User: The target is the host cell attachment protein from Sphingomonadales.

Target sequence: MQLPHDTHVAVADGNRFVLFRNDGDEGLINLVDASSPDVDTTNRGGAKPEPRDLDERGHAAGVAAFLNKLVLGNEVEKLLIIADPNTLGVMRSHYHGELEKRLVGEIAKTLTNSDTSQIEQAITAA

Starting minibinder: SDELEEAFEQLSDEALDQFFRQLLEIRRENGGTISDEEIDQAFRQFNERLDAYYEEEKEKEKASQ

The predicted pose of the binder on its target:
Amino acid sequence: MQLPHDTHVAVADGNRFVLFRNDGDEGLINLVDASSPDVDTTNRGGAKPEPRDLDERGHAAGVAAFLNKLVLGNEVEKLLIIADPNTLGVMRSHYHGELEKRLVGEIAKTLTNSDTSQIEQAITAA
Amino acid sequence: SDELEEAFEQLSDEALDQFFRQLLEIRRENGGTISDEEIDQAFRQFNERLDAYYEEEKEKEKASQ
């Protein structure tokens, strides 16, 4: 698929989560890490529980909760979600309506162990 | 405005922290497990708080036009 500039890409599985943003121009995907600058800067409300302390279903729900927060805070305008089928299934049942409106696609694959180039290739082939 | 965006961010961060703490507390009370129904209930409460903050922000933006 073609991925619009500034689209966020959430990559999750049962115990991991990484957030990217497409900094690429038209027709060329270039994913950059989106979790460091804005998430750390805006997350001043207190300590978050370690995600690994939750089971896989709780983790998937936690990822969906975090993404709903970003969408409703207008930090994410367009979102692609990449997760294994079980994680994706749990996340889907928890999407806020605004997240659903901004969702450009879903890829039912485990890509949390993949490097950025492999993730970009998977999006291009989708 | 910047003040409204900061308020939403603070309130939504607090809601997210409460959601995670609630899940961990329920899991601890259950002896290390949590049911789908317990996750769904906690999540509905979280989404209701977010939705309320979002609708309030949306109304304030509309009034400032």
């Amino acid at each position: 698929m073609q991925l619009p500039h500034d689209t966020h890409v959430a990559v999750a599985d049962g115990n991991r989560f990484v957030l990217f943003r497409n900094d690429g121009d038209e027709g060329l995907i270039n994913l950059v890490d989106a979790s460091s600058p804005d998430v750390d800067t805006t997350n001043r409300g207190g300590a978050k529980p370690e995600p690994r302390d939750l089971d896989e279903r709780g983790h998937a729900a936690g990822v969906a909760a975090f993404l709903n927060k970003l969408v409703l805070g207008n930090e994410v305008e367009k979102l692609l979600i990449i997760a294994d089928p079980n994680t994706l299934g749990v996340m889907r049942s928890h999407y806020h309506g605004e997240l659903e409106k901004r969702l450009v696609g879903e890829i039912a694959k485990t890509l949390t162990n993949s490097d950025t180039s492999q993730i970009e290739q998977a999006i291009t082939a989708a | 405005s910047d003040e409204l965006e900061e308020a939403f961010e603070q309130l939504s961060d607090e809601a997210l922290d409460q959601f995670f703490r609630q899940l961990l507390e329920i899991r601890r009370e259950n002896g290390g497990t949590i049911s789908d129904e317990e996750i769904d209930q906690a999540f509905r409460q979280f989404n209701e708080r977010l939705d309320a903050y979002y609708e309030e922000e949306k109304e304030k933006e509309k009034a400032s036009q």

Reply: All structures and effects on binding here are a model's predictions, not measurements.

User: How does the binder edit F20N affect recognition of the target?

Reply: Predicted recognition is essentially the same. In binder helix 1, Phe20 rests against target Pro49 and Gly62, whereas Asn20 only grazes target Asn43. That aromatic packing seems dispensable. The starting design remains the template, the best design so far, on which each step builds.

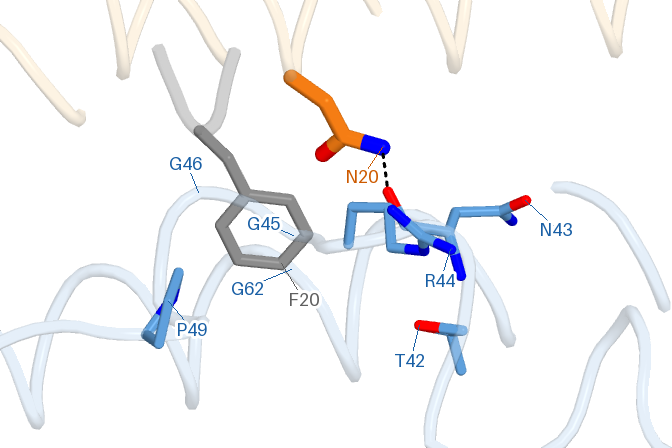
F20N near target Asn43, Pro49 and Gly62, with the old side chain gray, the new one orange and target residues blue. Throughout, dashed lines are the polar contacts of just the one model drawn; the text follows the consensus of the predictions, so the two can differ.

User: With S12D, would the binder hold on more firmly?

Reply: No, far less firmly, the model predicts. Binder Ser12 lies against target Lys69, but the variant cannot be placed reliably, so its contacts are unknown. Perhaps burying a carboxylate here costs more than the nearby positive charge repays.

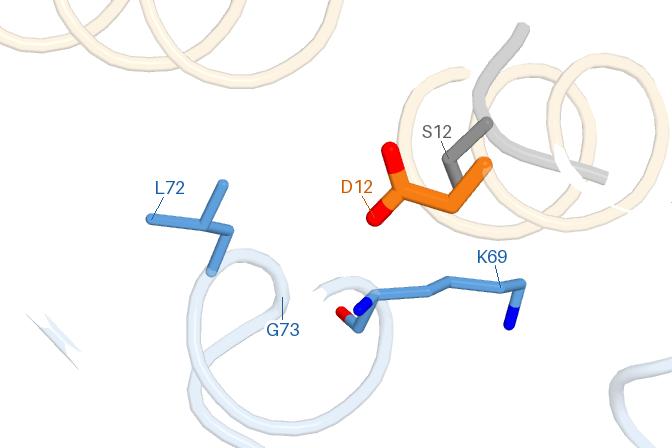
S12D, laid onto the template's pose, beside target Lys69, Leu72 and Gly73.

User: True or false: F19L with R27S strengthens binding.

Reply: False; predicted binding gets much weaker. Binder Phe19 covers target Ala61 and Ala65, while Leu19 scarcely reaches Ala65. Binder Arg27 hydrogen-bonds to the target's Asp53 backbone and leans on its Leu54, while Ser27 just brushes Asp53. Binder Leu50 also loses target Lys69. Either shortened side chain could be responsible.

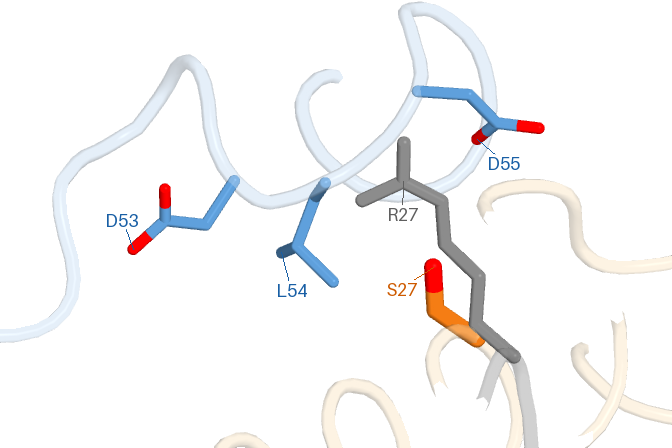
R27S beside target Asp53, Leu54 and Asp55.

User: Does I39Y cost us anything in binding?

Reply: Yes, a great deal of predicted binding. In binder helix 2, Ile39 sits against target Arg57. Tyr39 keeps that contact, meets target Gly58, and hydrogen-bonds to its backbone and to target Asp55. These added contacts don't explain the loss, though the ring may be too bulky.

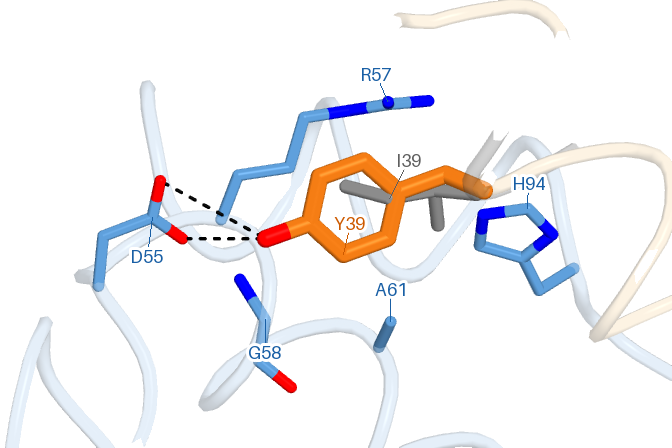
I39Y among target Asp55, Arg57 and Gly58.

User: What does F8L do to recognition?

Reply: Modelled recognition suffers badly. Early in binder helix 1, Phe8 lies over target Leu72 and Gly73, whereas Leu8 makes no lasting contact. A broad ring probably reaches a surface beside the glycine that leucine cannot.

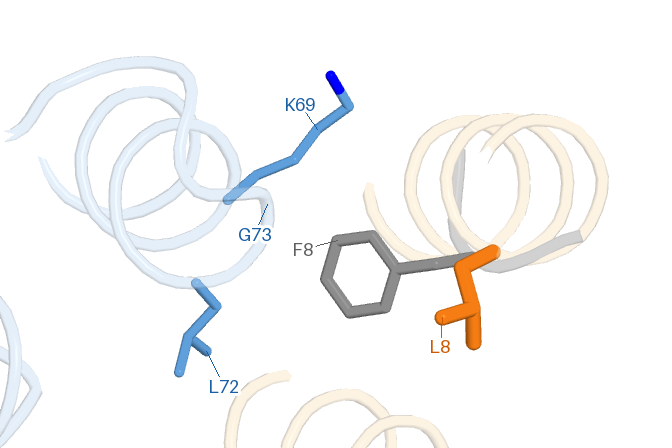
F8L near target Leu72 and Gly73.

User: Would S12A give a firmer hold?

Reply: No, the predicted hold is about as firm as before. Binder Ala12 touches target Lys69 just as serine does. Alongside the aspartate result, this suggests that being small and uncharged matters more than having a hydroxyl. The template keeps serine.

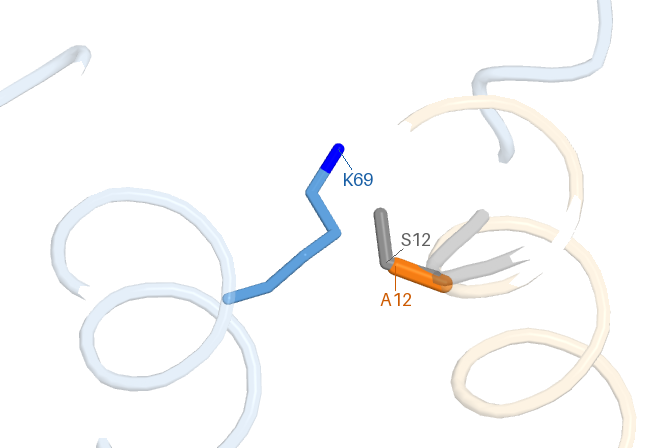
S12A beside target Lys69.

User: True or false: F8L with F43Y improves binding.

Reply: False; computed binding is far weaker, and no reliable arrangement emerges. In the template, binder Phe8 covers target Leu72 and Gly73, and binder Phe43 nestles among target Ala61, Ala64, Ala65 and His94. F8L alone already does great harm, so this step cannot tell us whether the added hydroxyl is tolerated.

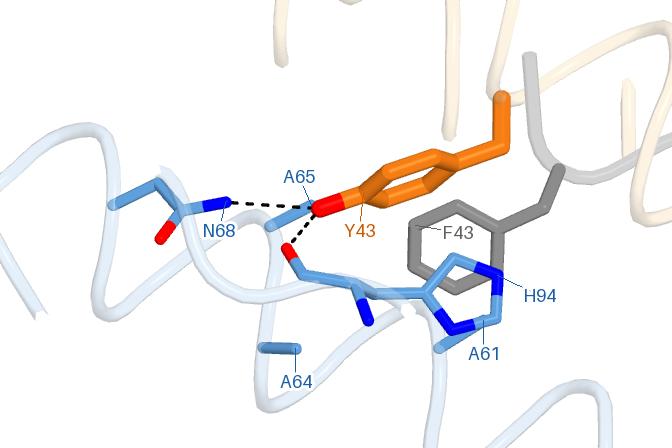
F43Y among target Ala61, Ala64, Ala65 and His94.

User: Is there a cost to E9D with R21H?

Reply: No cost; predicted binding holds. Shortening binder Glu9 removes its salt bridge to target Lys69 and leaves a negative charge near target Glu75. Binder His21 settles against target Pro49, which arginine hardly reaches. The effects may be small or may cancel. The template is still the starting design.

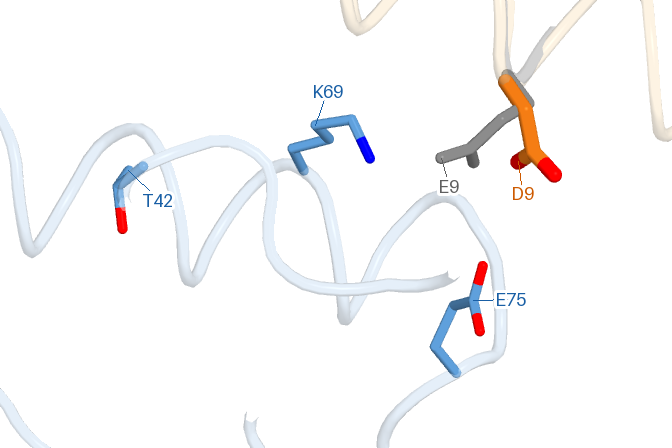
E9D near target Lys69 and Glu75.

User: Can you explain the effect of R27Q with I34L on recognition?

Reply: Predicted recognition improves, and this becomes the template. Binder Gln27 keeps arginine's contacts with target Asp53 and Leu54 and adds a hydrogen bond to the target's Asp55 backbone. In the binder's loop, Leu34 retains the backbone hydrogen bond to target Arg57, adds another to Asp55, and rests against that residue. Engaging Asp55 plausibly helps, but neither edit can be credited alone.

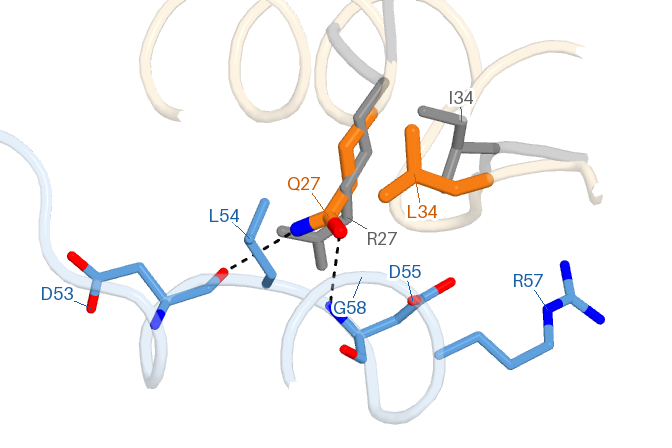
R27Q and I34L beside target Asp53, Leu54, Asp55 and Arg57.

User: Would D13Q with L23Y tighten the grip?

Reply: No, the expected grip is far looser, and the variant's placement is uncertain. In the template, binder Asp13 forms a salt bridge with target Lys69, and binder Leu23 meets target Leu54. Losing the charge, crowding in a ring, or both could be the cause.

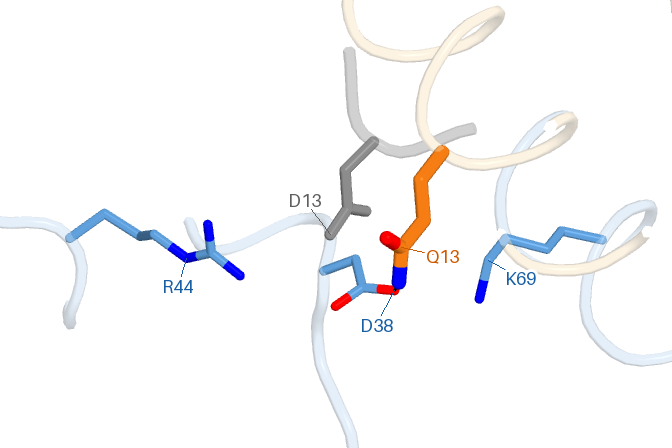
D13Q near target Asp38, Arg44 and Lys69.

User: True or false: D51A strengthens binding.

Reply: False; modelled binding gets weaker. In binder helix 2, Asp51 hydrogen-bonds to target His96, which alanine merely skims. Binder Ile39 gains contact with target Gly58, but that apparently doesn't replace the polar interaction.

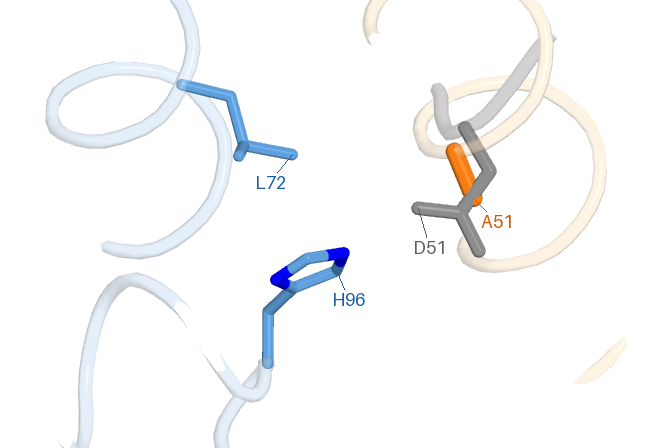
D51A near target Leu72 and His96.

User: Do we lose anything with E9A and F19M?

Reply: Yes, predicted binding drops sharply. Binder Ala9 removes the like charge near target Glu75 and only grazes target Lys69. Binder Met19 trades the ring's packing against target Ala61 and Ala65 for faint contact with Gly62 and Ala65. Binder Leu34 also loses its backbone bond to target Arg57. Both steps replacing Phe19 fare badly, suggesting the ring matters, though neither isolates it.

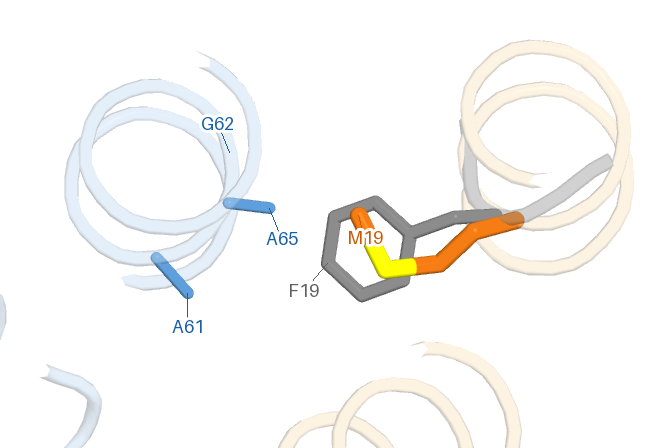
F19M beside target Ala61, Gly62 and Ala65.

User: How does recognition respond to L34Y?

Reply: It suffers greatly in the prediction. Binder Tyr34 still touches target Asp55, keeps its backbone bond to target Arg57 and reaches target Gly58, but loses leucine's backbone bond to Asp55. The larger ring may shift the loop. The template keeps leucine.

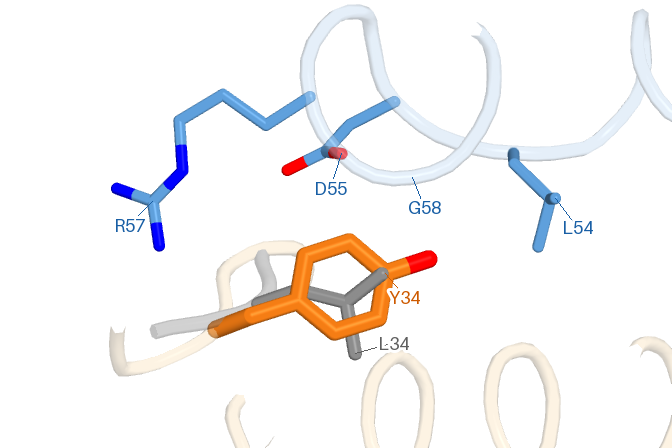
L34Y among target Asp55, Arg57 and Gly58.

User: With E57M, would the binder hold more firmly?

Reply: Yes, more firmly, according to the model, so the edit joins the template. Late in binder helix 2, Glu57 has no persistent target contact, and Met57 only brushes target Leu72 and Asn74. Such light contacts hardly explain the gain, although an uncharged, greasy side chain may suit this edge.

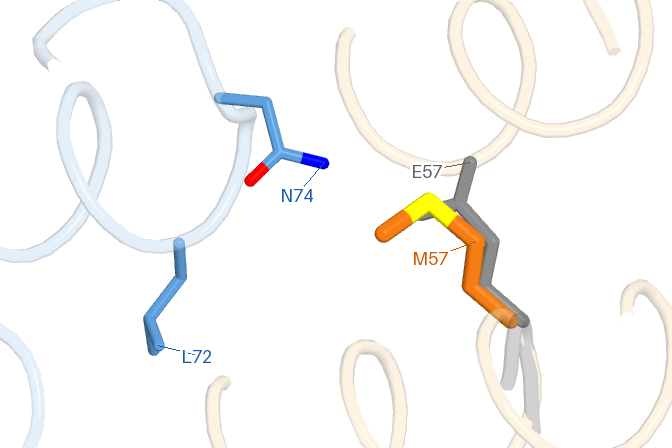
E57M near target Leu72 and Asn74.

User: True or false: L24V improves binding.

Reply: False; predicted binding is essentially unchanged, and the template stays. In binder helix 1, Val24 keeps leucine's contacts with target Pro49 and Leu54 but loses target Asp53. The nonpolar contacts seem sufficient.

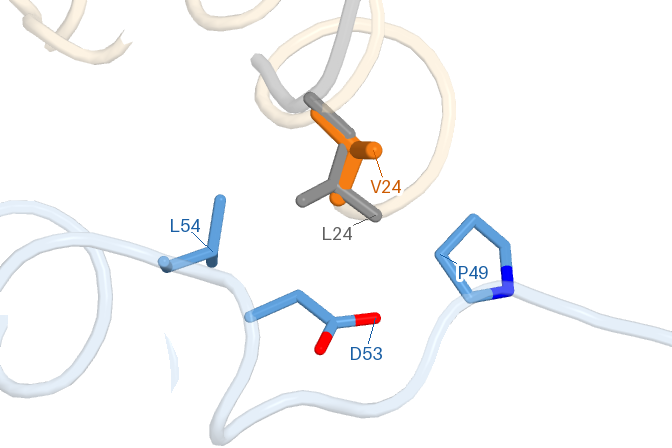
L24V beside target Pro49, Asp53 and Leu54.

User: Does S35T cost any binding?

Reply: No, computed binding holds. In the binder's loop, Ser35 scarcely meets target Arg57, and Thr35 has no stable contact, so there is probably little to lose. The edit is not carried forward.

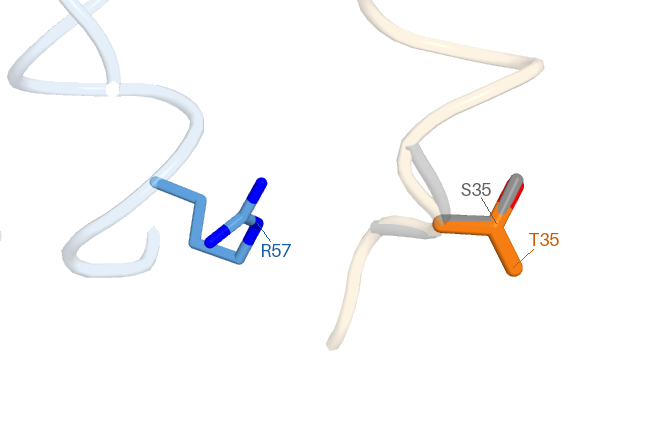
S35T near target Arg57.

User: Which design is best overall?

Reply: The template carrying R27Q, I34L and E57M, which has a confidently modelled interface and is predicted to bind better than the start.

Final sequence: SDELEEAFEQLSDEALDQFFRQLLEIQRENGGTLSDEEIDQAFRQFNERLDAYYEEMKEKEKASQ

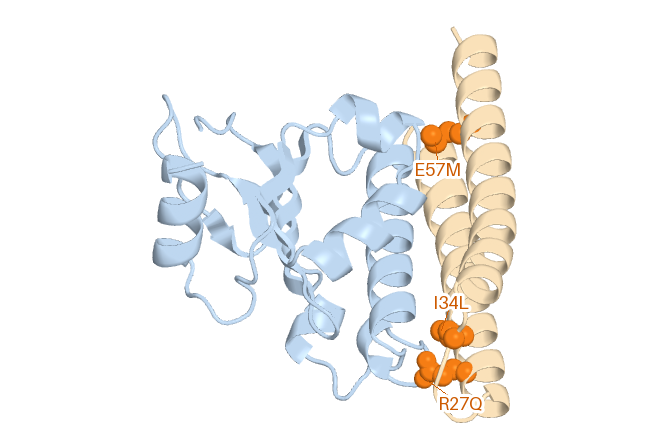
The final complex, with the target pale blue, the binder pale orange and side chains that differ from the start as orange spheres.

User: What does this target want from a binder?

Reply: The predictions favor phenylalanine at binder position 8, over target Leu72 and Gly73, and probably at 19, over target Ala61 and Ala65. Binder Leu16, Leu23, Phe43, Phe46, Leu50 and Tyr54 extend this hydrophobic face, though none is tested alone.

Around it, they favor binder Gln27 and Leu34 together, hydrogen-bonding to the target stretch from Asp53 to Arg57, along with binder Asp51 facing target His96 and methionine at binder position 57. Salt bridges link binder Asp13 to target Lys48 and Lys69, and binder Asp36 to target Arg57, but their individual worth is unknown.

Binder positions 20, 24 and 35 tolerate the edits tried, while 12 seems best kept small and neutral. The predictions argue against aspartate at 12, tyrosine at 34 or 39, alanine at 51, and giving up the ring at 8 or, less certainly, at 19.